Q: What is the target?

A: It is a DUF4440 domain-containing protein from Colwelliaceae, possibly just one domain of it. The binder is an antibody Fv, with heavy (HC) and light (LC) chains numbered sequentially. Structures and effects on binding all come from a model, and none has been measured.

Q: Here is the target: MMTLMKENIYKFIVLFLLCINSALADDKTIVELDATWAEMSRIVAEGDFSGLKAAYHPDAIFVSGSAKTSYSMDKAFLRWQQDFADTKAGKILAQVDFRLSSRMHNQNSAHETGMYHYFSIDEAGKRNDYYVQLEALFVKKSGKWLMMMEFQKSSSTKMQWDLLQ
And the starting binder: VH: EVQLVESGGGLVQPGGSLRLSCAASGFTSIIYFTHWVRQAPGKGLEWVASINSNNGRTSYADSVKGRFTISADTSKNTAYLQMNSLRAEDTAVYYCARTTVTTEETTPTVFFLKYWGQGTLVTVSS VL: DIQMTQSPSSLSASVGDRVTITCRASQSNRHRIAWYQQKPGKAPKLLIYSGSKLLSGVPSRFSGSRSGTDFTLTISSLQPEDFATYYCQQRYNLYRSTFGQGTKVEIK

Predicted structure:
């Protein structure tokens, strides 16, 4: 039973993810979602702004835990546009990786919880690292997983990131 | 210890082709760039080409664009420079060099060529 | 477009002399200036990065400085092992860069 003990949560997160794979989770859907996250990492690393916009549903929303607000993804795209242009021009380096702690899906919808690790190297050569708790909702439309909601919940730490292995 | 070793240099006729290799060992960084820099006899250093080994993005000097192709095989930790339609002015020692990103953030080595190979000589002559 | 003007092209100096080499960069990205030393038959070695920062293991007699778009490599007291050719480099992005033409330093 998943409600046994709170104290064992991160011990069970590692074993639970392994058990989900062995409990006959839909391998095709997991493979597709993993590819979707990998494509997001490529989009960020290459500064692919058109690919970024195409990764989201037209009605997608961004939720900021730190600002305690939400708004359309179009506003988030405007905020990120210059960094994508600079990455594409090779002026800065950017990279994001994702590690998931909870995955709930069927063949056409998904709720995914975890963290991202983003780092950048700016034009002066300064490195900045961010670890962020993340939730996302996906829908599958015409064979493509589109993000409907991106919730950047709160800052986290490298230590918490390392535990999600 | 980190090491870069070039190979594949030699004598070739004008219009010919040659493939250089840059084998790397001892590097721990997961994000790196490989650069080719050449030096004609008695001349200075000239940047030739670069590749981001993570995503395969490339850039070329105008003097070689369309004739040279840089590539990488990350499973072999090796980068390549395919040189086609060679000309006499391509005669040079070819160095490979690497810039890296590490989790140890004390220097911005991603912009500066800290790591170099020994060079391999390419001679283009009739 | 890509321009690095380095002077002088050669110089001769005695052991103990102060040596100065100048490189004029195109106007932007002054934080991406580096200096390299190359001895005959050897690969270049990085000495100075970010215009003025000394790489670990490089003798403290080497220094870099900036005045506007002019960058200077200084050897405060020339040693016999400093006989070499010196290059500046400007890096425009993570891929493209340009070297100066080099300065040959000869010890009298």
């Amino acid at each position: 039973m998943m409600t046994l003990m709170k104290e064992n949560i991160y011990k069970f997160i590692v074993l639970f993810l392994l058990c989900i794979n062995s409990a006959l989770a839909d391998d095709k859907t997991i493979v597709e979602l993993d590819a979707t996250w990998a494509e997001m990492s490529r989009i960020v690393a290459e500064g692919d702004f058109s690919g970024l916009k195409a990764a989201y549903h037209p009605d997608a929303i961004f939720v900021s835990g730190s600002a305690k607000t939400s708004y359309s993804m179009d506003k988030a795209f405007l905020r990120w546009q210059q960094d994508f242009a600079d990455t594409k021009a090779g002026k800065i380096l950017a990279q994001v990786d994702f590690r998931l702690s909870s995955r709930m899906h069927n063949q056409n919808s998904a709720h995914e919880t975890g963290m991202y690790h983003y780092f950048s190297i700016d034009e002066a050569g300064k490195r900045n690292d961010y670890y962020v708790q993340l939730e996302a909702l996906f829908v599958k439309k015409s064979g493509k997983w589109l993000m409907m909601m991106e919730f950047q919940k709160s800052s986290s730490t490298k230590m918490q990131w390392d535990l999600l292995q | 210890e980190v090491q870069l070793v070039e190979s594949g240099g030699g004598l070739v006729q004008p219009g010919g082709s040659l493939r250089l290799s840059c084998a790397a060992s001892g590097f721990t960084s997961i994000i790196y760039f490989t650069h080719w820099v050449r030096q004609a006899p008695g001349k200075g250093l000239e940047w030739v080409a670069s590749i981001n080994s993570n995503n395969g993005r490339t850039s070329y000097a105008d003097s070689v664009k369309g004739r040279f192709t840089i590539s990488a095989d990350t499973s072999k930790n090796t980068a390549y420079l395919q040189m086609n339609s060679l000309r006499a002015e391509d005669t040079a020692v070819y160095y490979c060099a690497r810039t890296t990103v590490t989790t140890e953030e004390t220097t911005p080595t991603v912009f500066f060529l800290k790591y170099w190979g020994q060079g391999t000589l390419v001679t283009v002559s009739s | 477009d890509i321009q690095m003007t380095q002077s002088p092209s050669s110089l001769s100096a005695s052991v103990g002399d102060r040596v100065t080499i100048t490189c004029r960069a195109s106007q932007s990205n002054r934080h991406r200036i580096a200096w390299y030393q190359q001895k005959p038959g050897k690969a270049p070695k990085l000495l100075i990065y970010s215009g003025s920062k000394l790489l670990s293991g490089v003798p403290s007699r080497f220094s870099g400085s900036r005045s506007g778009t002019d960058f200077t490599l200084t050897i405060s007291s020339l040693q016999p092992e400093d006989f070499a050719t010196y290059y500046c480099q400007q890096r425009y992005n993570l891929y493209r860069s340009t070297f100066g033409q080099g300065t040959k330093v000869e010890i009298k």
Where is the site?

A: It centers on two stretches of the target. One runs from a helix at Thr87 through the Gly90 loop to Leu93. The other is a pair of strands, carrying Phe119, Ile121 and Arg127, joined by a loop containing Glu123. The LC meets both loops, while the long CDR-H3 lies against the strands. Each mutant is built on, and compared with, the baseline, the best design so far.

Q: What do HC Glu105→Tyr, HC Phe111→Asn and LC Arg32→Gln do?

A: Together they are predicted to be very harmful. In CDR-H3, Glu105 has no stable contact, but Phe111 rests on target Gly125. In CDR-L1, Arg32 hydrogen-bonds to the backbone of target Lys91 and Glu123. The smaller amides may lack the necessary surface and reach, though the mutant cannot be placed reliably enough to tell.

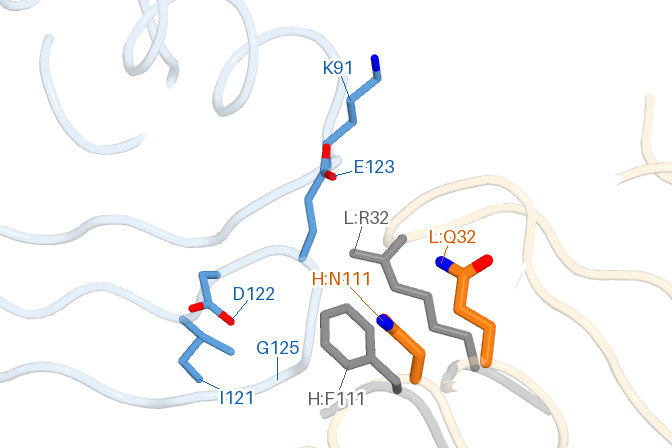
LC Arg32→Gln and HC Phe111→Asn are overlaid on the earlier pose near target Lys91, Glu123 and Gly125, with old side chains gray, new ones orange and target residues blue. Dashes in these pictures mark polar contacts in a single prediction; the text counts only contacts that most of the models share.

Q: And HC Glu105→Asp alone?

A: It is predicted to be harmless, with no real gain, so the baseline stays. The side chain shortens and keeps its charge, and neither version holds on to the target.

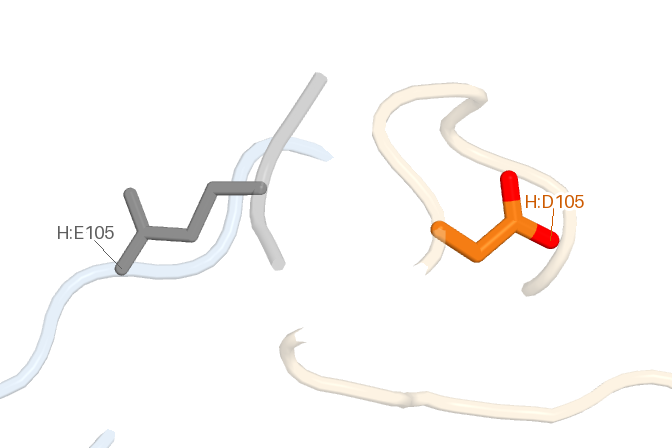
HC Glu105→Asp is shown with the old binder overlaid on the new pose and no target residue close enough to draw.

Q: What about HC Val101→Trp, HC Thr103→Glu and LC Arg32→Asn?

A: This mutant underperforms badly in silico, and its pose is uncertain. In CDR-H3, Val101 sits against target Ile121 and Arg127, where tryptophan may be too bulky, while Thr103 only grazes Arg127. Arg32 is also replaced, so the cause is unresolved.

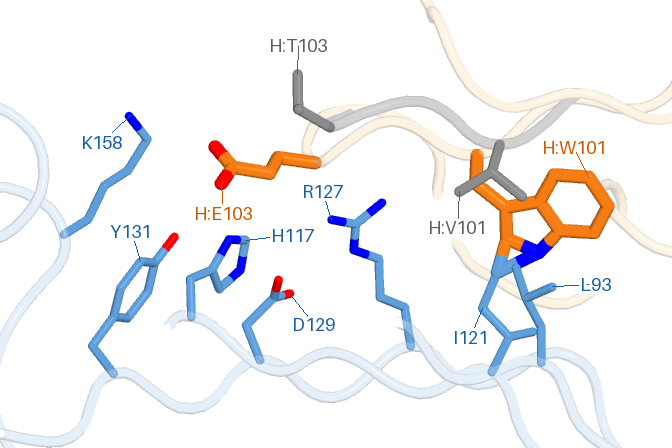
HC Val101→Trp and Thr103→Glu appear near target Ile121, Arg127 and Asp129.

Q: How do HC Glu105→Pro, HC Val110→Ile, LC Arg32→Tyr and LC Leu94→Lys fare?

A: They are computed to be strongly unfavorable, with no dependable binding arrangement. In the baseline, Val110 of CDR-H3 touches target Ile121. Leu94 of CDR-L3 nestles against target Ile92 and Leu93 and shares a backbone hydrogen bond with Gly90. Lysine would bring charge into that greasy patch, one possible cost among several.

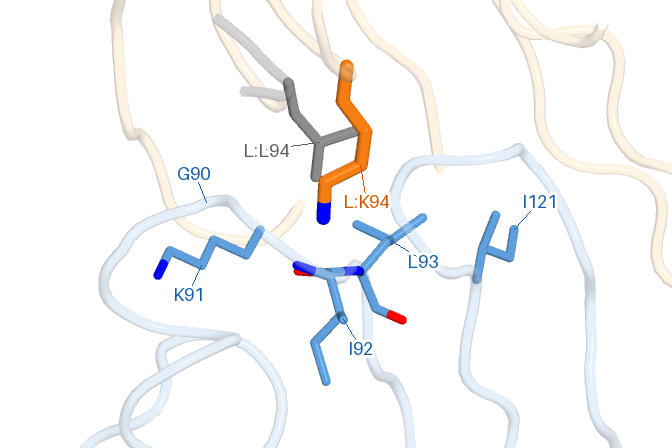
LC Leu94→Lys is shown beside target Gly90, Ile92 and Leu93.

Q: What happens with HC Pro108→Asn?

A: It is predicted to improve binding and becomes the baseline. Both residues lie against target Gly125, so the differences are elsewhere. HC Thr109 gains a backbone hydrogen bond with Gly125, HC Glu105 reaches target Asp129, and LC Asn29 hydrogen-bonds to target Glu123. Removing proline's ring plausibly lets CDR-H3 settle along the strand.

Meanwhile, HC Arg57 stops packing against target Lys88, and LC Arg32 gives up its backbone bonds, now forming a salt bridge with Glu123.

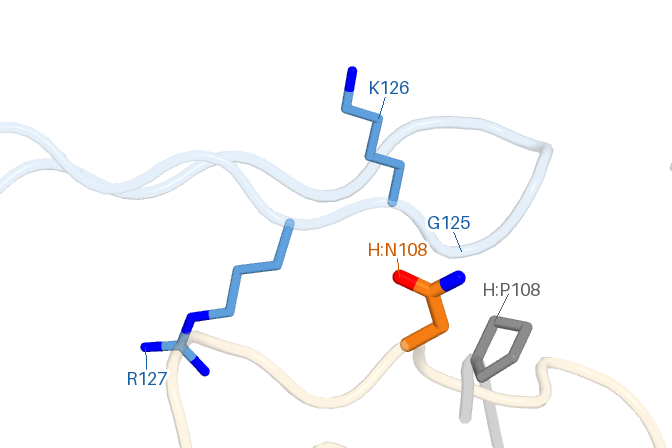
HC Pro108→Asn is shown with target Gly125, Lys126 and Arg127.

Q: What of HC Asn55→Asp, HC Asn108→Ser, LC Arg32→Asp and LC Leu94→Pro?

A: The set is far inferior by the score, and no trustworthy pose emerges. Asn55 in CDR-H2 only skims target Ala45 and Glu46, and Asn108 touches Gly125. The LC substitutions look more suspect: aspartate would face the like charge of target Glu123, and proline has no backbone NH to offer near target Gly90.

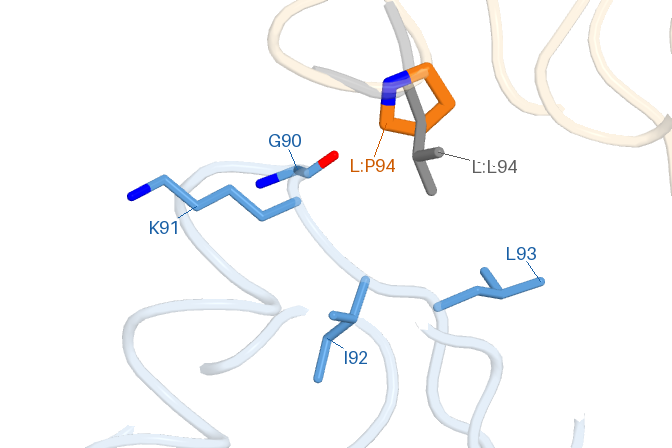
LC Leu94→Pro is overlaid on the earlier pose beside target Gly90 through Leu93.

Q: And HC Thr106→Asn by itself?

A: It is predicted to impair binding severely, leaving the pose in doubt. This CDR-H3 threonine has no lasting contact with the target, so the contacts do not explain the result.

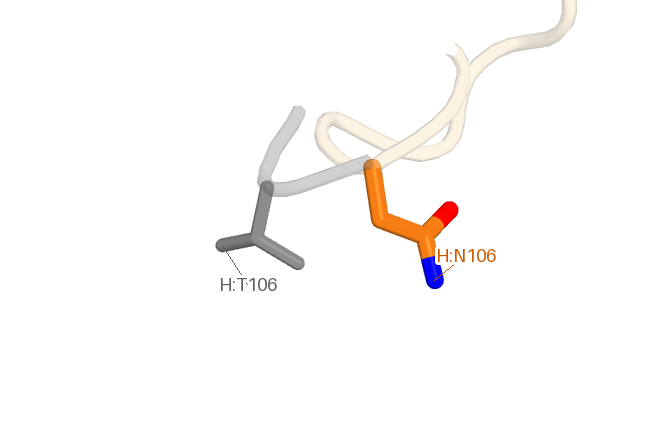
HC Thr106→Asn is shown with no target residue near enough to draw.

Q: What does LC Leu94→Phe do?

A: In silico it underperforms by a wide margin, without a convincing pose. Leucine fits against target Gly90 through Leu93. Phenylalanine is also hydrophobic, but its larger, flat ring may be harder to seat there.

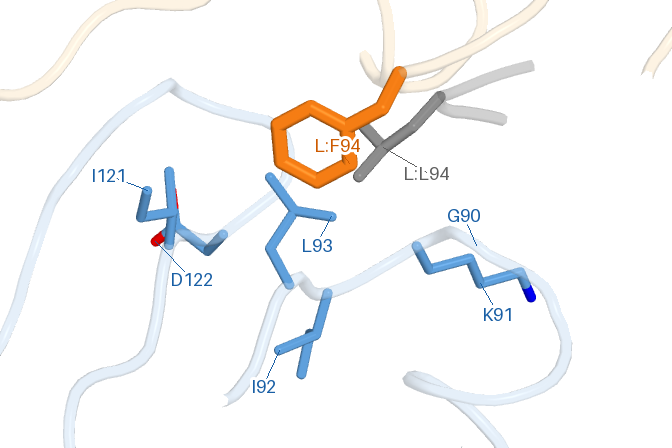
LC Leu94→Phe appears among target Gly90, Ile92, Leu93 and Ile121.

Q: How about HC Phe33→Tyr, HC Arg57→Ser, LC Arg91→Thr and LC Tyr95→Asn?

A: The combination is predicted to be highly harmful, and its placement is unreliable. Phe33 in CDR-H1 only brushes target Leu93. Arg57 in CDR-H2 hydrogen-bonds to the backbone of target Thr87 and Lys88. In CDR-L3, Arg91 bonds to the backbone of target Glu123, and Tyr95 covers Gly90. Shorter side chains probably cannot reach these partners.

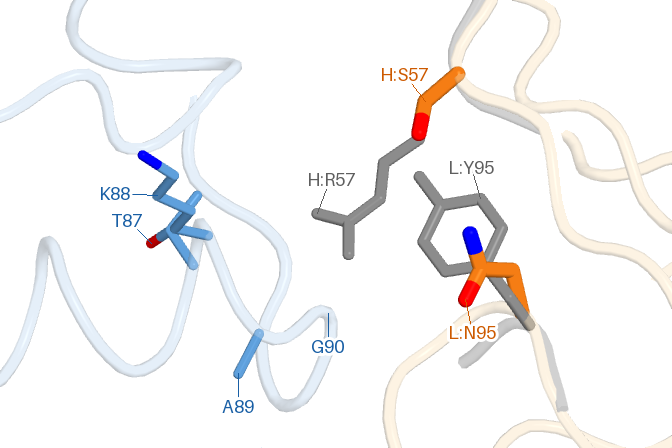
HC Arg57→Ser and LC Tyr95→Asn are overlaid on the earlier pose near target Thr87, Lys88 and Gly90.

Q: What comes of LC Arg32→Ile, Ser50→Phe and Leu94→Val?

A: They are computed to be very unfavorable, with no well-defined pose. Isoleucine cannot form a salt bridge with target Glu123, and valine has less reach toward Ile92 and Leu93. Phenylalanine adds bulk in CDR-L2, where Ser50 just skirts target Ala124. Any of these could contribute.

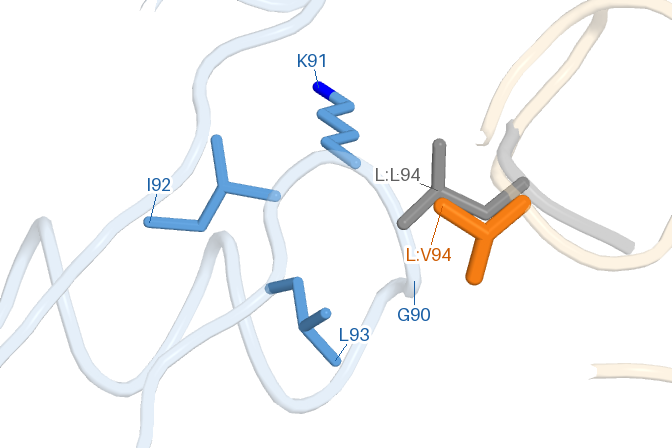
LC Leu94→Val is overlaid on the earlier pose next to target Gly90, Ile92 and Leu93.

Q: And HC Glu105→Pro, HC Asn108→Pro and LC Leu94→Phe together?

A: This mutant is inferior by the score. Phe94 does find a seat here, keeping the bond with target Gly90 and extending to Asp122 and Glu123, though LC His31 loses contact with Glu123. Pro105 gives up glutamate's hydrogen bond to target Tyr131, and Pro108 leaves Gly125. The backbone bond from HC Thr109 to Gly125 also disappears, which fits the idea that proline at 108 holds the loop unfavorably.

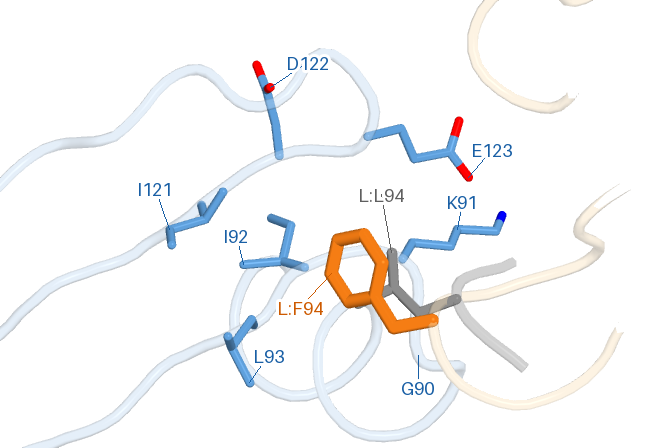
LC Leu94→Phe is shown with target Gly90, Ile92, Asp122 and Glu123.

Q: What about HC Thr103→Pro, HC Glu105→Pro, HC Thr106→Asn and LC Ile33→Leu?

A: The mutant outperforms in silico, and all four substitutions enter the baseline. Pro105 rests on target Asp129, losing the Tyr131 bond but removing a pairing of like charges. Asn106 lightly touches target Arg127 through Asp129, and HC Thr107 gains a backbone hydrogen bond with Arg127. Position 103 still only grazes Arg127, and LC position 33, in CDR-L1, stays off the target.

The prolines may steady a loop shape that suits Asn106, which is predicted to be harmful alone, but no substitution can be credited individually.

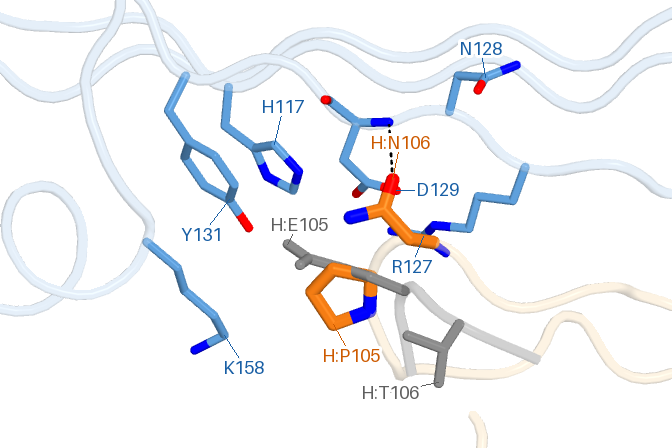
HC Glu105→Pro and Thr106→Asn appear near target Arg127, Asp129 and Tyr131.

Q: How do HC Asn55→Thr, HC Glu104→Pro and LC Arg91→Gly fare?

A: They are predicted to impair binding greatly, and the pose becomes doubtful. Asn55 and Glu104 make only glancing contact, with target Ala45 and Arg127 respectively. Glycine removes the side chain that bonds to the backbone of target Glu123, and another proline could distort CDR-H3.

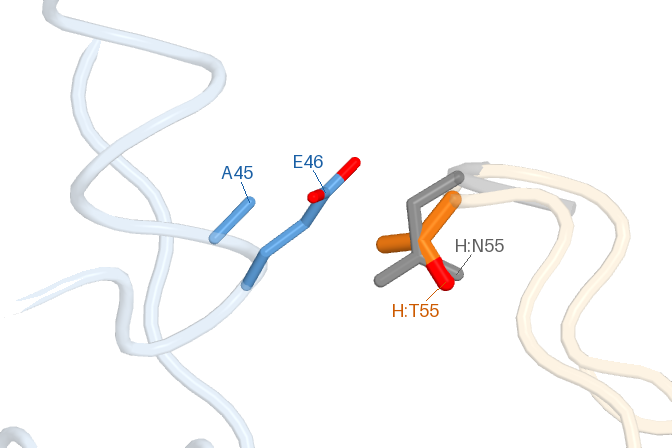
HC Asn55→Thr is overlaid on the earlier pose near target Ala45 and Glu46.

Q: What do HC Thr109→Val, HC Phe111→Pro and LC His31→Tyr do?

A: They are predicted to be helpful and are carried forward. Valine swaps threonine's hydroxyl for a methyl, keeping the backbone bond while packing against target Ile121 and Gly125. Pro111 stays on Gly125 but lacks phenylalanine's contact with Ile121. Tyr31 in CDR-L1 covers target Glu123 and Ala124, as histidine does.

In CDR-H1, Ile30 now meets target Phe119, and Ile31 and Phe33 meet Leu93, although HC Thr107 loses its bond with Arg127. Better hydrophobic packing is a plausible explanation for the group's gain.

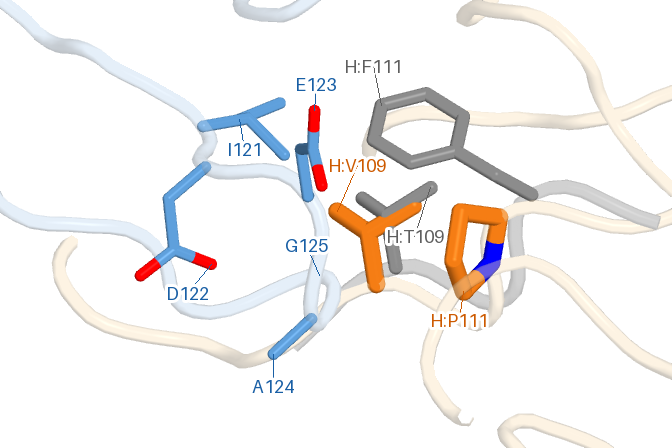
HC Thr109→Val and Phe111→Pro are shown beside target Ile121 through Gly125.

Q: And HC Phe33→Arg, HC Asn106→Tyr, HC Val109→Ile and LC Arg32→Lys?

A: These are computed to be strongly unfavorable, with no credible pose. Arginine puts charge against target Leu93, and tyrosine replaces an asparagine now hydrogen-bonded to target Asp129. Isoleucine may crowd target Ile121, and lysine keeps the charge facing Glu123 but has less reach. Their effects cannot be separated.

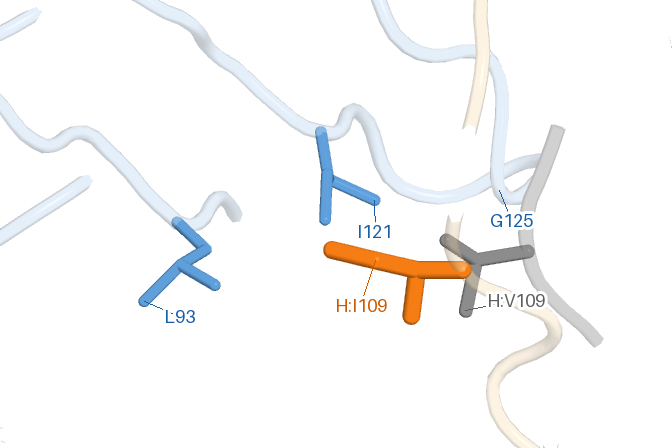
HC Val109→Ile is overlaid on the earlier pose near target Leu93, Ile121 and Gly125.

Q: Which design is best overall?

A: The one carrying HC Pro103, Pro105, Asn106, Asn108, Val109 and Pro111, with LC Tyr31 and Leu33. It is far superior to the start by the score, and its interface is predicted with confidence.

Its sequence is: VH: EVQLVESGGGLVQPGGSLRLSCAASGFTSIIYFTHWVRQAPGKGLEWVASINSNNGRTSYADSVKGRFTISADTSKNTAYLQMNSLRAEDTAVYYCARTTVTPEPNTNVVPFLKYWGQGTLVTVSS VL: DIQMTQSPSSLSASVGDRVTITCRASQSNRYRLAWYQQKPGKAPKLLIYSGSKLLSGVPSRFSGSRSGTDFTLTISSLQPEDFATYYCQQRYNLYRSTFGQGTKVEIK

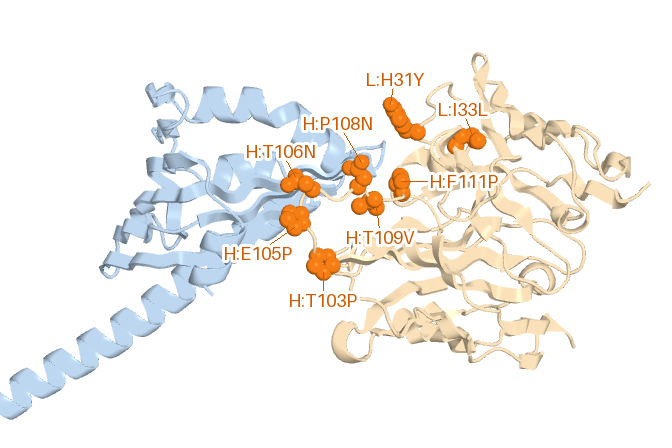
The whole final complex shows the target in pale blue, the binder in pale orange and side chains that differ from the start as orange spheres.

Q: What does this target want from a binder?

A: The predictions favor hydrophobic cover for target Leu93, Phe119 and Ile121, supplied by HC Ile30, Ile31, Phe33, Val101 and Val109. They also favor a CDR-H3 shaped to hydrogen-bond along target Gly125, Arg127 and Asp129, with asparagine rather than proline at HC 108.

Around target Gly90, they favor leucine at LC 94, flanked by Asn93 and Tyr95. Long, positive side chains suit the polar spots, with LC Arg32 and Arg91 at target Glu123 and HC Arg57 at the backbone of Thr87 and Lys88.

The predictions argue against replacing those arginines or putting charge or extra bulk into the hydrophobic contacts, although most of that evidence comes from combined substitutions. Even CDR-H3 positions that do not touch the target call for care, since their computed effects can depend on the rest of the design.